Target, the bacterial NGG1p interacting factor 3 protein (NIF3): MYKICVMVPSPFLEPVKNAMFIAGAGRYGQYDCCCWQTLGTGQFRPLEGSTPFSGKSGEVHREETWKVEMICEKRFLKQVVQALRQAHPYEIPAFDLYPVKLSDPEE

Starting binder, a nanobody: QLQLVESGGGLVQAGGSLRLSCTASGSVYVMGWFRQGPGKEREFVAVIKVADGSTYYVDSVKGRFTISRDNAKNTLYLQMNSLKSEDTAVYYCAAVSSADDRLIYWGKGTRVTVSS

The two are predicted to dock like this:
């Protein structure tokens, strides 16, 4: 089992989530479309020589960004990552994959 | 800085076709279409990646709409076939500029009305 954490600019929140759901993320027992999302501020500073960025190298850029978290079975992971990349507006989306062990409700 | 100019909206009968265009003033990584129907939130329609031409569509338009690009003209297209009344919306072009990474630019929109 994996947890996928992806940073999504606000206009693309729903299309990225839906692409991931359709590909198999966010499924838990008798539920689907399972996720957690948190609105925050992402930031980065492009370094000298970064492409295609020009004219503002050396400035910290800030943008409204959603952190989206979904569980995903390993068998769907490759197709979910592909769907995420296709729907995401950035050439290099910021996302991470965490191996996780789901808690058992019995304990 | 990046300018996006949509065109091609209009009135069309249900079952008809329409082609939207969007011309970008500069280099882009990705372009896409969004729409906002009466009393609704803006929703994603389709996206195309410039580098490899890969596309993604919302389920409600799959098989009916086709997103494409003319790289020489820096122009995005949306071919809309088998139009339905629920496709009535203002359609917005969106792009991520190659010059201003991670900035999303929007056009002013073009109105599409599908009459039954």
């Amino acid at each position: 089992m994996y947890k996928i954490c992806v940073m999504v600019p606000s206009p693309f929140l729903e299309p990225v989530k839906n692409a991931m759901f359709i590909a198999g993320a966010g499924r838990y027992g008798q539920y689907d479309c399972c996720c957690w999302q948190t609105l925050g501020t992402g930031q980065f500073r492009p370094l000298e020589g970064s492409t295609p960025f020009s004219g503002k190298s050396g400035e910290v850029h800030r943008e409204e960004t959603w952190k989206v978290e979904m569980i995903c079975e390993k068998r769907f992971l490759k197709q979910v990552v592909q769907a995420l990349r296709q729907a995401h507006p950035y050439e290099i989306p910021a996302f991470d994959l965490y191996p996780v062990k789901l808690s058992d409700p019995e304990e | 800085q990046l300018q996006l100019v949509e065109s091609g909206g209009g009135l069309v009968q249900a079952g008809g076709s329409l082609r939207l265009s969007c011309t970008a003033s500069g280099s882009v990584y990705v372009m896409g279409w969004f729409r906002q129907g009466p009393g609704k939130e803006r929703e994603f329609v389709a996206v195309i990646k410039v580098a490899d031409g890969s596309t993604y569509y919302v389920d409600s338009v799959k098989g009916r709409f086709t997103i494409s690009r003319d790289n020489a003209k820096n122009t995005l297209y949306l071919q809309m076939n088998s139009l339905k009344s629920e496709d009535t919306a203002v359609y917005y072009c969106a792009a991520v500029s190659s010059a201003d990474d991670r900035l999303i630019y929007w056009g002013k929109g073009t109105r599409v009305t599908v009459s039954s």

The site includes target P9, P11 and F12, helix residues P15 to I22, the stretch from R85 to A94, and nearby F44, F53 and E63. Numbering runs sequentially along each chain and follows no antibody scheme. All structures and binding outcomes here are computed, with no experiment behind them. Mutations are always in the binder, and each trial is compared with the parent, the best design so far.

## Trial 1

Q: What do S98Y and R102Y do together?

A: They are predicted to weaken binding. In the parent, binder R102 lies against target F44 and Y90 and forms a salt bridge with E63, while binder S98 only grazes the target. The variant cannot be placed reliably, so neither tyrosine can be singled out.

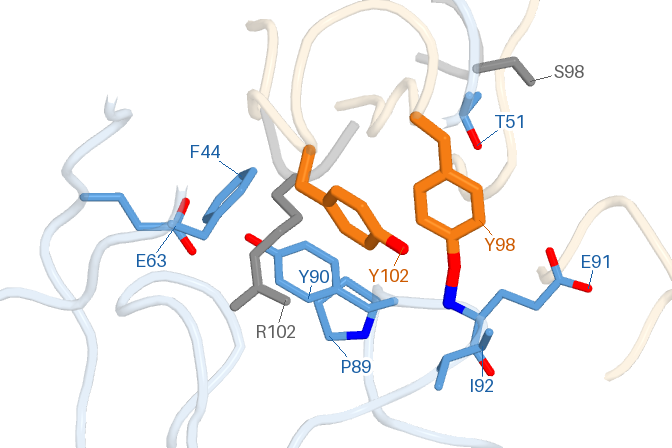
S98Y and R102Y near target F44, E63 and Y90, with old side chains gray, new ones orange and target residues blue. Each close-up shows one of several predicted models, with close polar atoms joined by dashes; the description keeps to bonds found in a majority of the models.

## Trial 2

Q: How does the binder fare with T55S and S98L?

A: The pair is predicted to be tolerated, without benefit, so the parent stays. Position 55 has no lasting contact either way, and leucine at 98 skims target P52 and F53 just as serine does.

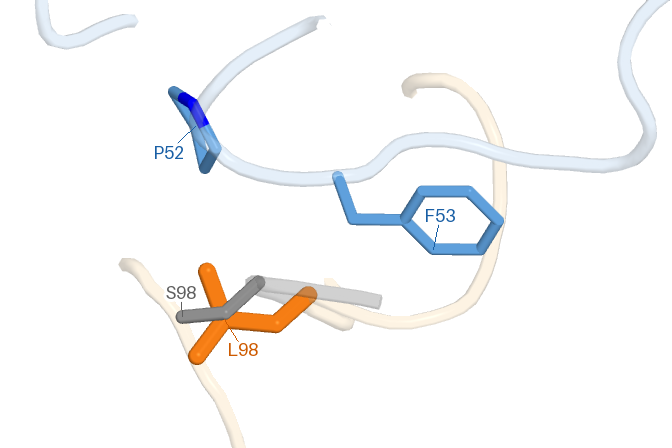
S98L beside target P52 and F53.

## Trial 3

Q: What follows from Y29S with V96L?

A: Binding is predicted to strengthen, and this variant becomes the parent. Serine gives up the tyrosine's contacts with target P52 and E91, while leucine keeps the valine's with P89 and Y90. Elsewhere, binder F44 gains target F12, but binder V30 and I104 lose some packing. These mixed changes offer no clear explanation.

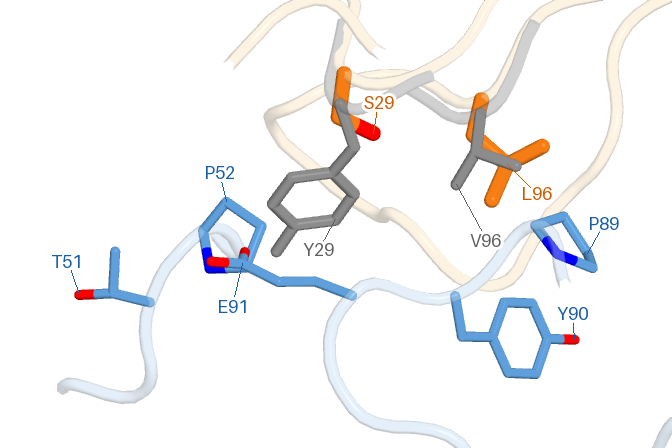
Y29S and V96L with target P52, P89, Y90 and E91.

## Trial 4

Q: What is the effect of D101I plus R102L?

A: It is predicted to be damaging. Leucine still meets target F44 and Y90 but cannot form the salt bridge to E63, a plausible cost. Isoleucine at 101 hardly reaches the target, and the pose shifts.

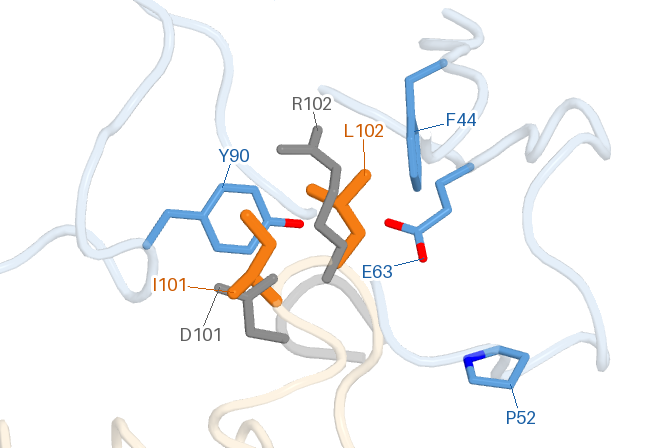
D101I and R102L among target F44, P52, E63 and Y90.

## Trial 5

Q: How do V30G and K49F affect binding?

A: They are predicted to weaken it greatly, leaving no dependable pose. In the parent, binder V30 only brushes target P89, while binder K49 hydrogen-bonds to the backbone of target R85 and H88. A phenylalanine side chain cannot donate such bonds, though glycine may contribute to the loss too.

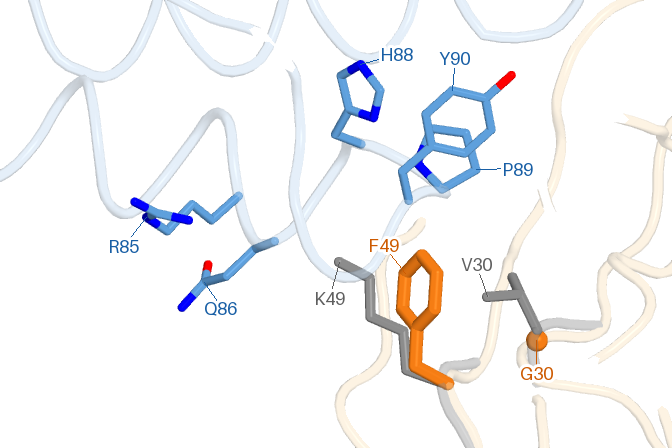
V30G and K49F laid onto the parent's pose, near target R85, H88 and P89.

## Trial 6

Q: What happens with L96V and L103T?

A: The combination is predicted to be advantageous and is carried forward. The restored valine contacts target P89 but loses Y90, and position 103 has no steady partner before or after. The benefit may be indirect, as binder S29, V30 and D101 now settle against target E91, P89 and Y90, respectively.

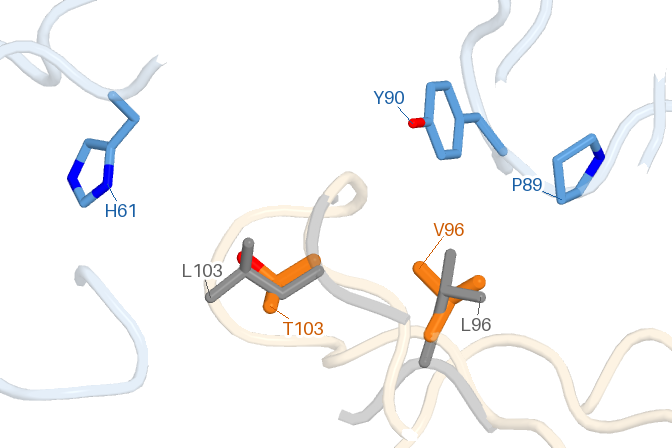
L96V and L103T with target H61, P89 and Y90.

## Trial 7

Q: What comes of K49L with R102W?

A: Weaker binding is predicted, in a different pose. Leucine trades the lysine's backbone hydrogen bonds for contact with target Q82, A83 and Q86. Tryptophan sits at target E14, P15 and N18, whereas arginine meets F44 and Y90. Losing both sets of interactions probably lets the binder reorient.

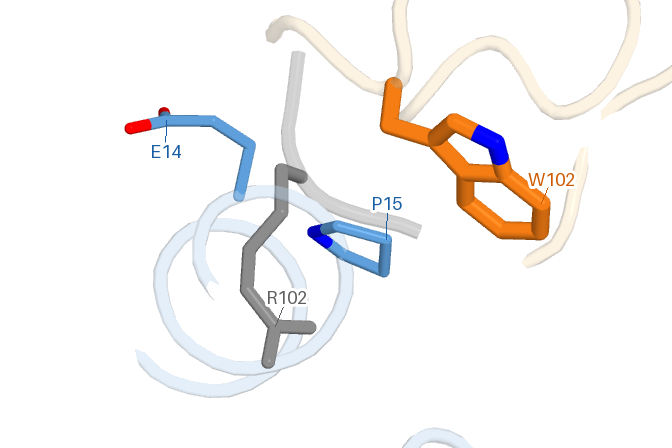
R102W near target E14 and P15, with the parent laid onto the new pose.

## Trial 8

Q: What does R102L do alone?

A: It is predicted to be severely damaging. Leucine keeps target F44 and Y90 and adds S54 and H61, but the hydrogen bond from its backbone to Y90 disappears. Binder S29, V96 and D101 also lose packing. Nonpolar contact apparently cannot replace a long, positive side chain near target E63.

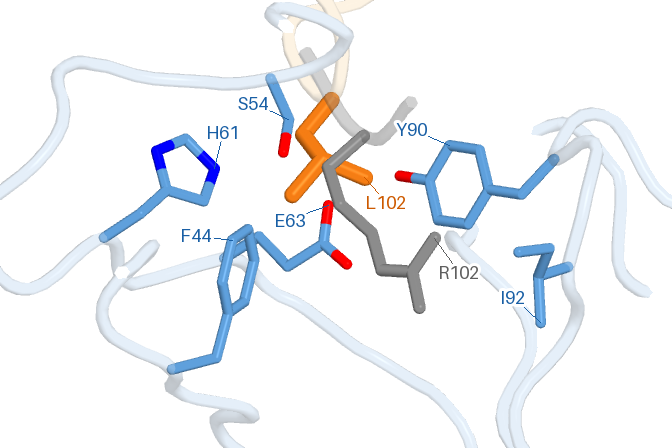
R102L among target F44, S54, H61, E63 and Y90.

## Trial 9

Q: How does A99Y compare with the parent?

A: This mutation is predicted to weaken binding sharply. Alanine lightly touches target T51, P52 and F53, whereas tyrosine rests on S54 and bonds to it through the backbone. Meanwhile, binder V96 and D101 lose contacts along target P89 to E91, suggesting that the large ring displaces its own loop.

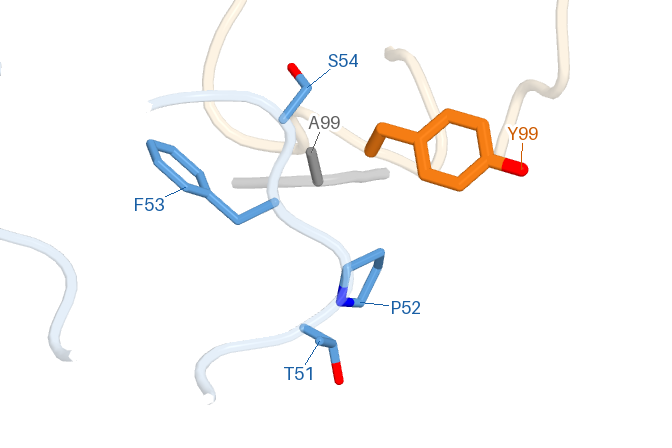
A99Y beside target T51, P52, F53 and S54.

## Trial 10

Q: What is the result of R102G?

A: A large loss of binding is predicted, and no reliable pose emerges. Glycine removes the side chain that lies against target F44 and Y90, and may also loosen the loop.

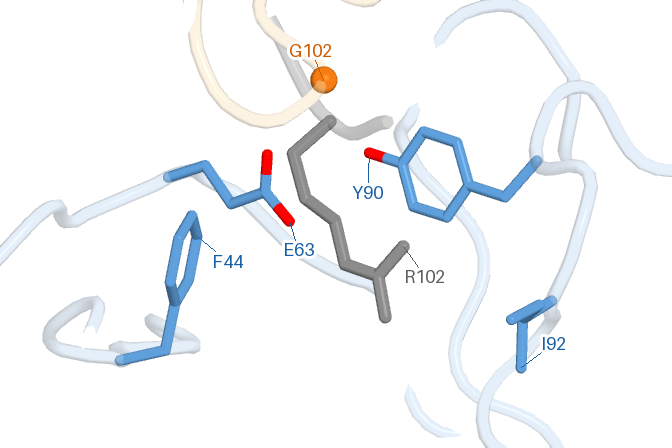
R102G laid onto the parent's pose, with target F44, E63, Y90 and I92.

## Trial 11

Q: Where do S27F and I104L leave the design?

A: Predicted binding is about unchanged, and the parent is retained. Neither residue at 27 holds a target contact. At 104, leucine keeps target F12 and swaps P9 for P11, consistent with a nonpolar patch that accepts either of these similar side chains.

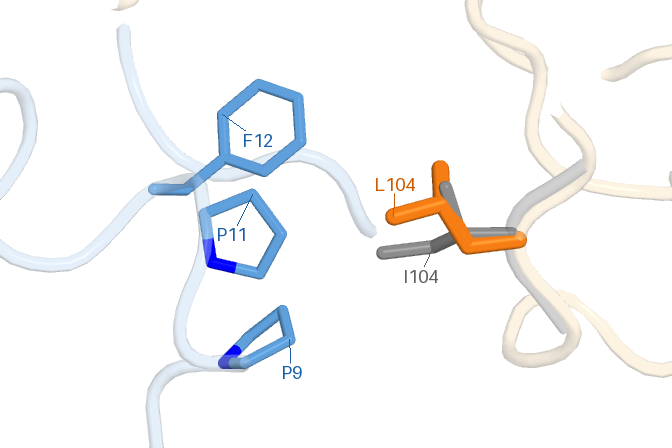
I104L beside target P9, P11 and F12.

## Trial 12

Q: What about S29Y with I104Y?

A: Together they are predicted to be highly damaging. Position 29 adds target Y90 to its contact with E91, and position 104 adds target P11 to P9 and F12. However, the pose shifts and binder D101 loses its packing against target Y90 and E91. The extra bulk may unseat the binder.

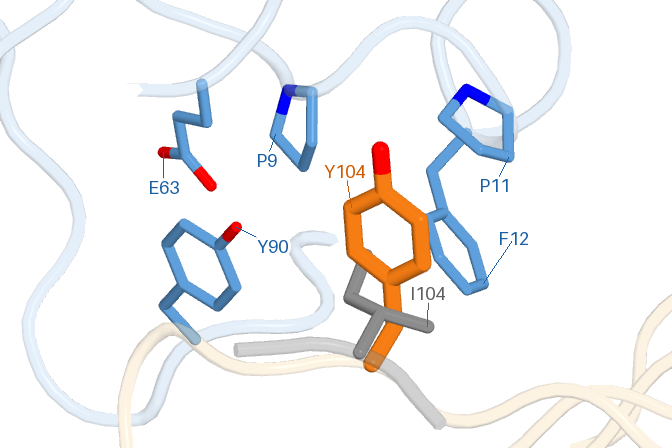
I104Y with target P9, P11, F12 and Y90.

## Trial 13

Q: How does binding respond to D100N?

A: It is predicted to weaken. Aspartate grazes target F53, and asparagine only grazes F44, P52 and S54. The cost seems indirect: binder V96 loses target P89, and binder D101 loses target Y90 and a hydrogen bond to the E91 backbone.

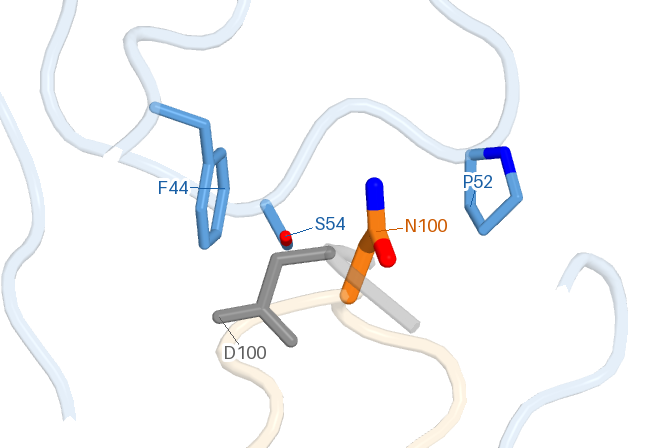
D100N near target F44, P52 and S54.

## Trial 14

Q: What does R102E bring?

A: It is predicted to weaken binding greatly. Glutamate preserves the packing with target F44 and Y90 and the backbone hydrogen bond to Y90, but puts a negative charge beside target E63. Repulsion is a likely cause, and binder S29, V96 and D101 lose contacts too.

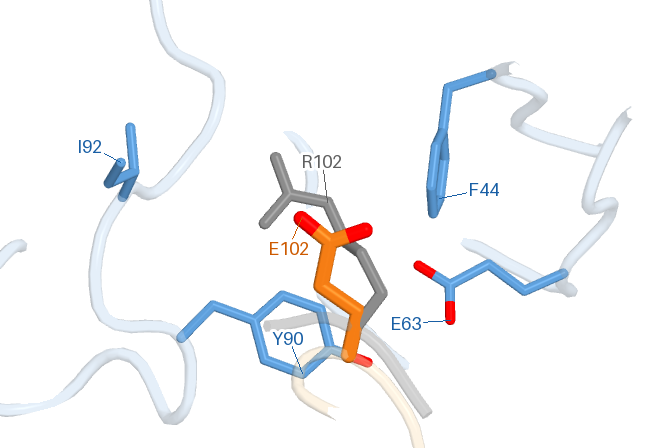
R102E among target F44, E63, Y90 and I92.

## Trial 15

Q: What is the outcome of V30A?

A: It is predicted to strengthen binding substantially, giving a new parent. Alanine touches target P89 more lightly than valine does, yet binder K49 now rests against that proline, and binder R102 bonds to the backbone of target I92. The smaller side chain may let the surrounding interface fit better.

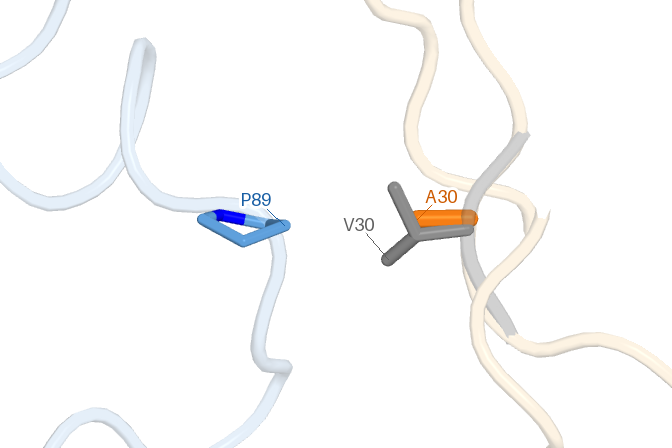
V30A beside target P89.

## Trial 16

Q: How do A30M and R102H perform?

A: The pair is predicted to be damaging and is not kept. Methionine reaches target F12 and P89 where alanine only brushes P89. Histidine retains target F44, E63 and Y90 but loses the bond to I92, and binder D101 loses its hold on target Y90 and E91. Either bulk at 30 or a shorter, mostly neutral residue at 102 could be responsible.

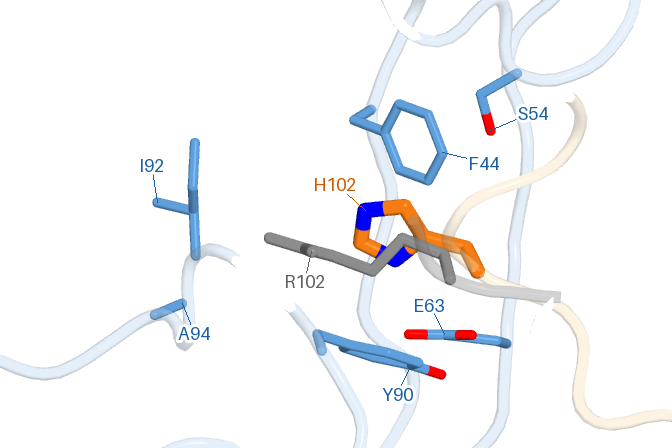
R102H among target F44, E63, Y90 and I92.

## The design and its target

The best design comes from trial 15. It carries Y29S, V30A and L103T, with position 96 back to valine, and is predicted to bind far more strongly than the start, in a confidently modelled interface.

Final sequence: QLQLVESGGGLVQAGGSLRLSCTASGSVSAMGWFRQGPGKEREFVAVIKVADGSTYYVDSVKGRFTISRDNAKNTLYLQMNSLKSEDTAVYYCAAVSSADDRTIYWGKGTRVTVSS

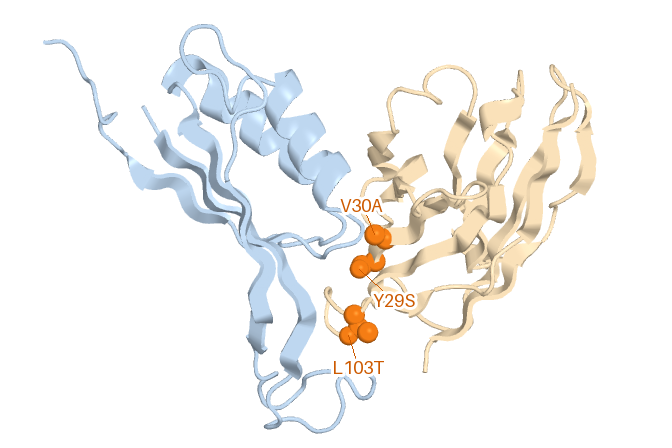
The final complex, with the target pale blue, the binder pale orange and the side chains changed by Y29S, V30A and L103T as orange spheres.

The predictions favor a binder that grips target R85 to I92. The clearest preference is arginine at binder 102, which lies against target F44 and Y90, bonds to the I92 backbone and complements the charge of E63. Binder K49 and D101 supply further hydrogen bonds to the target backbone, though neither is tested alone. Nonpolar and aromatic binder residues cover the rest: V96 meets target P89 and Y90, while binder F34, F44, V47, Y56, I104 and W106 line the surface from target P9 to A19.

The predictions also favor alanine at binder 30 and 99 and aspartate at 100. They argue against leucine, glycine or a negative charge at 102, a large ring at 99 and, from paired mutations only, a hydrophobic residue at 49. Added local contact tends to be a poor trade when it loosens the modelled hold on target P89, Y90 and E91.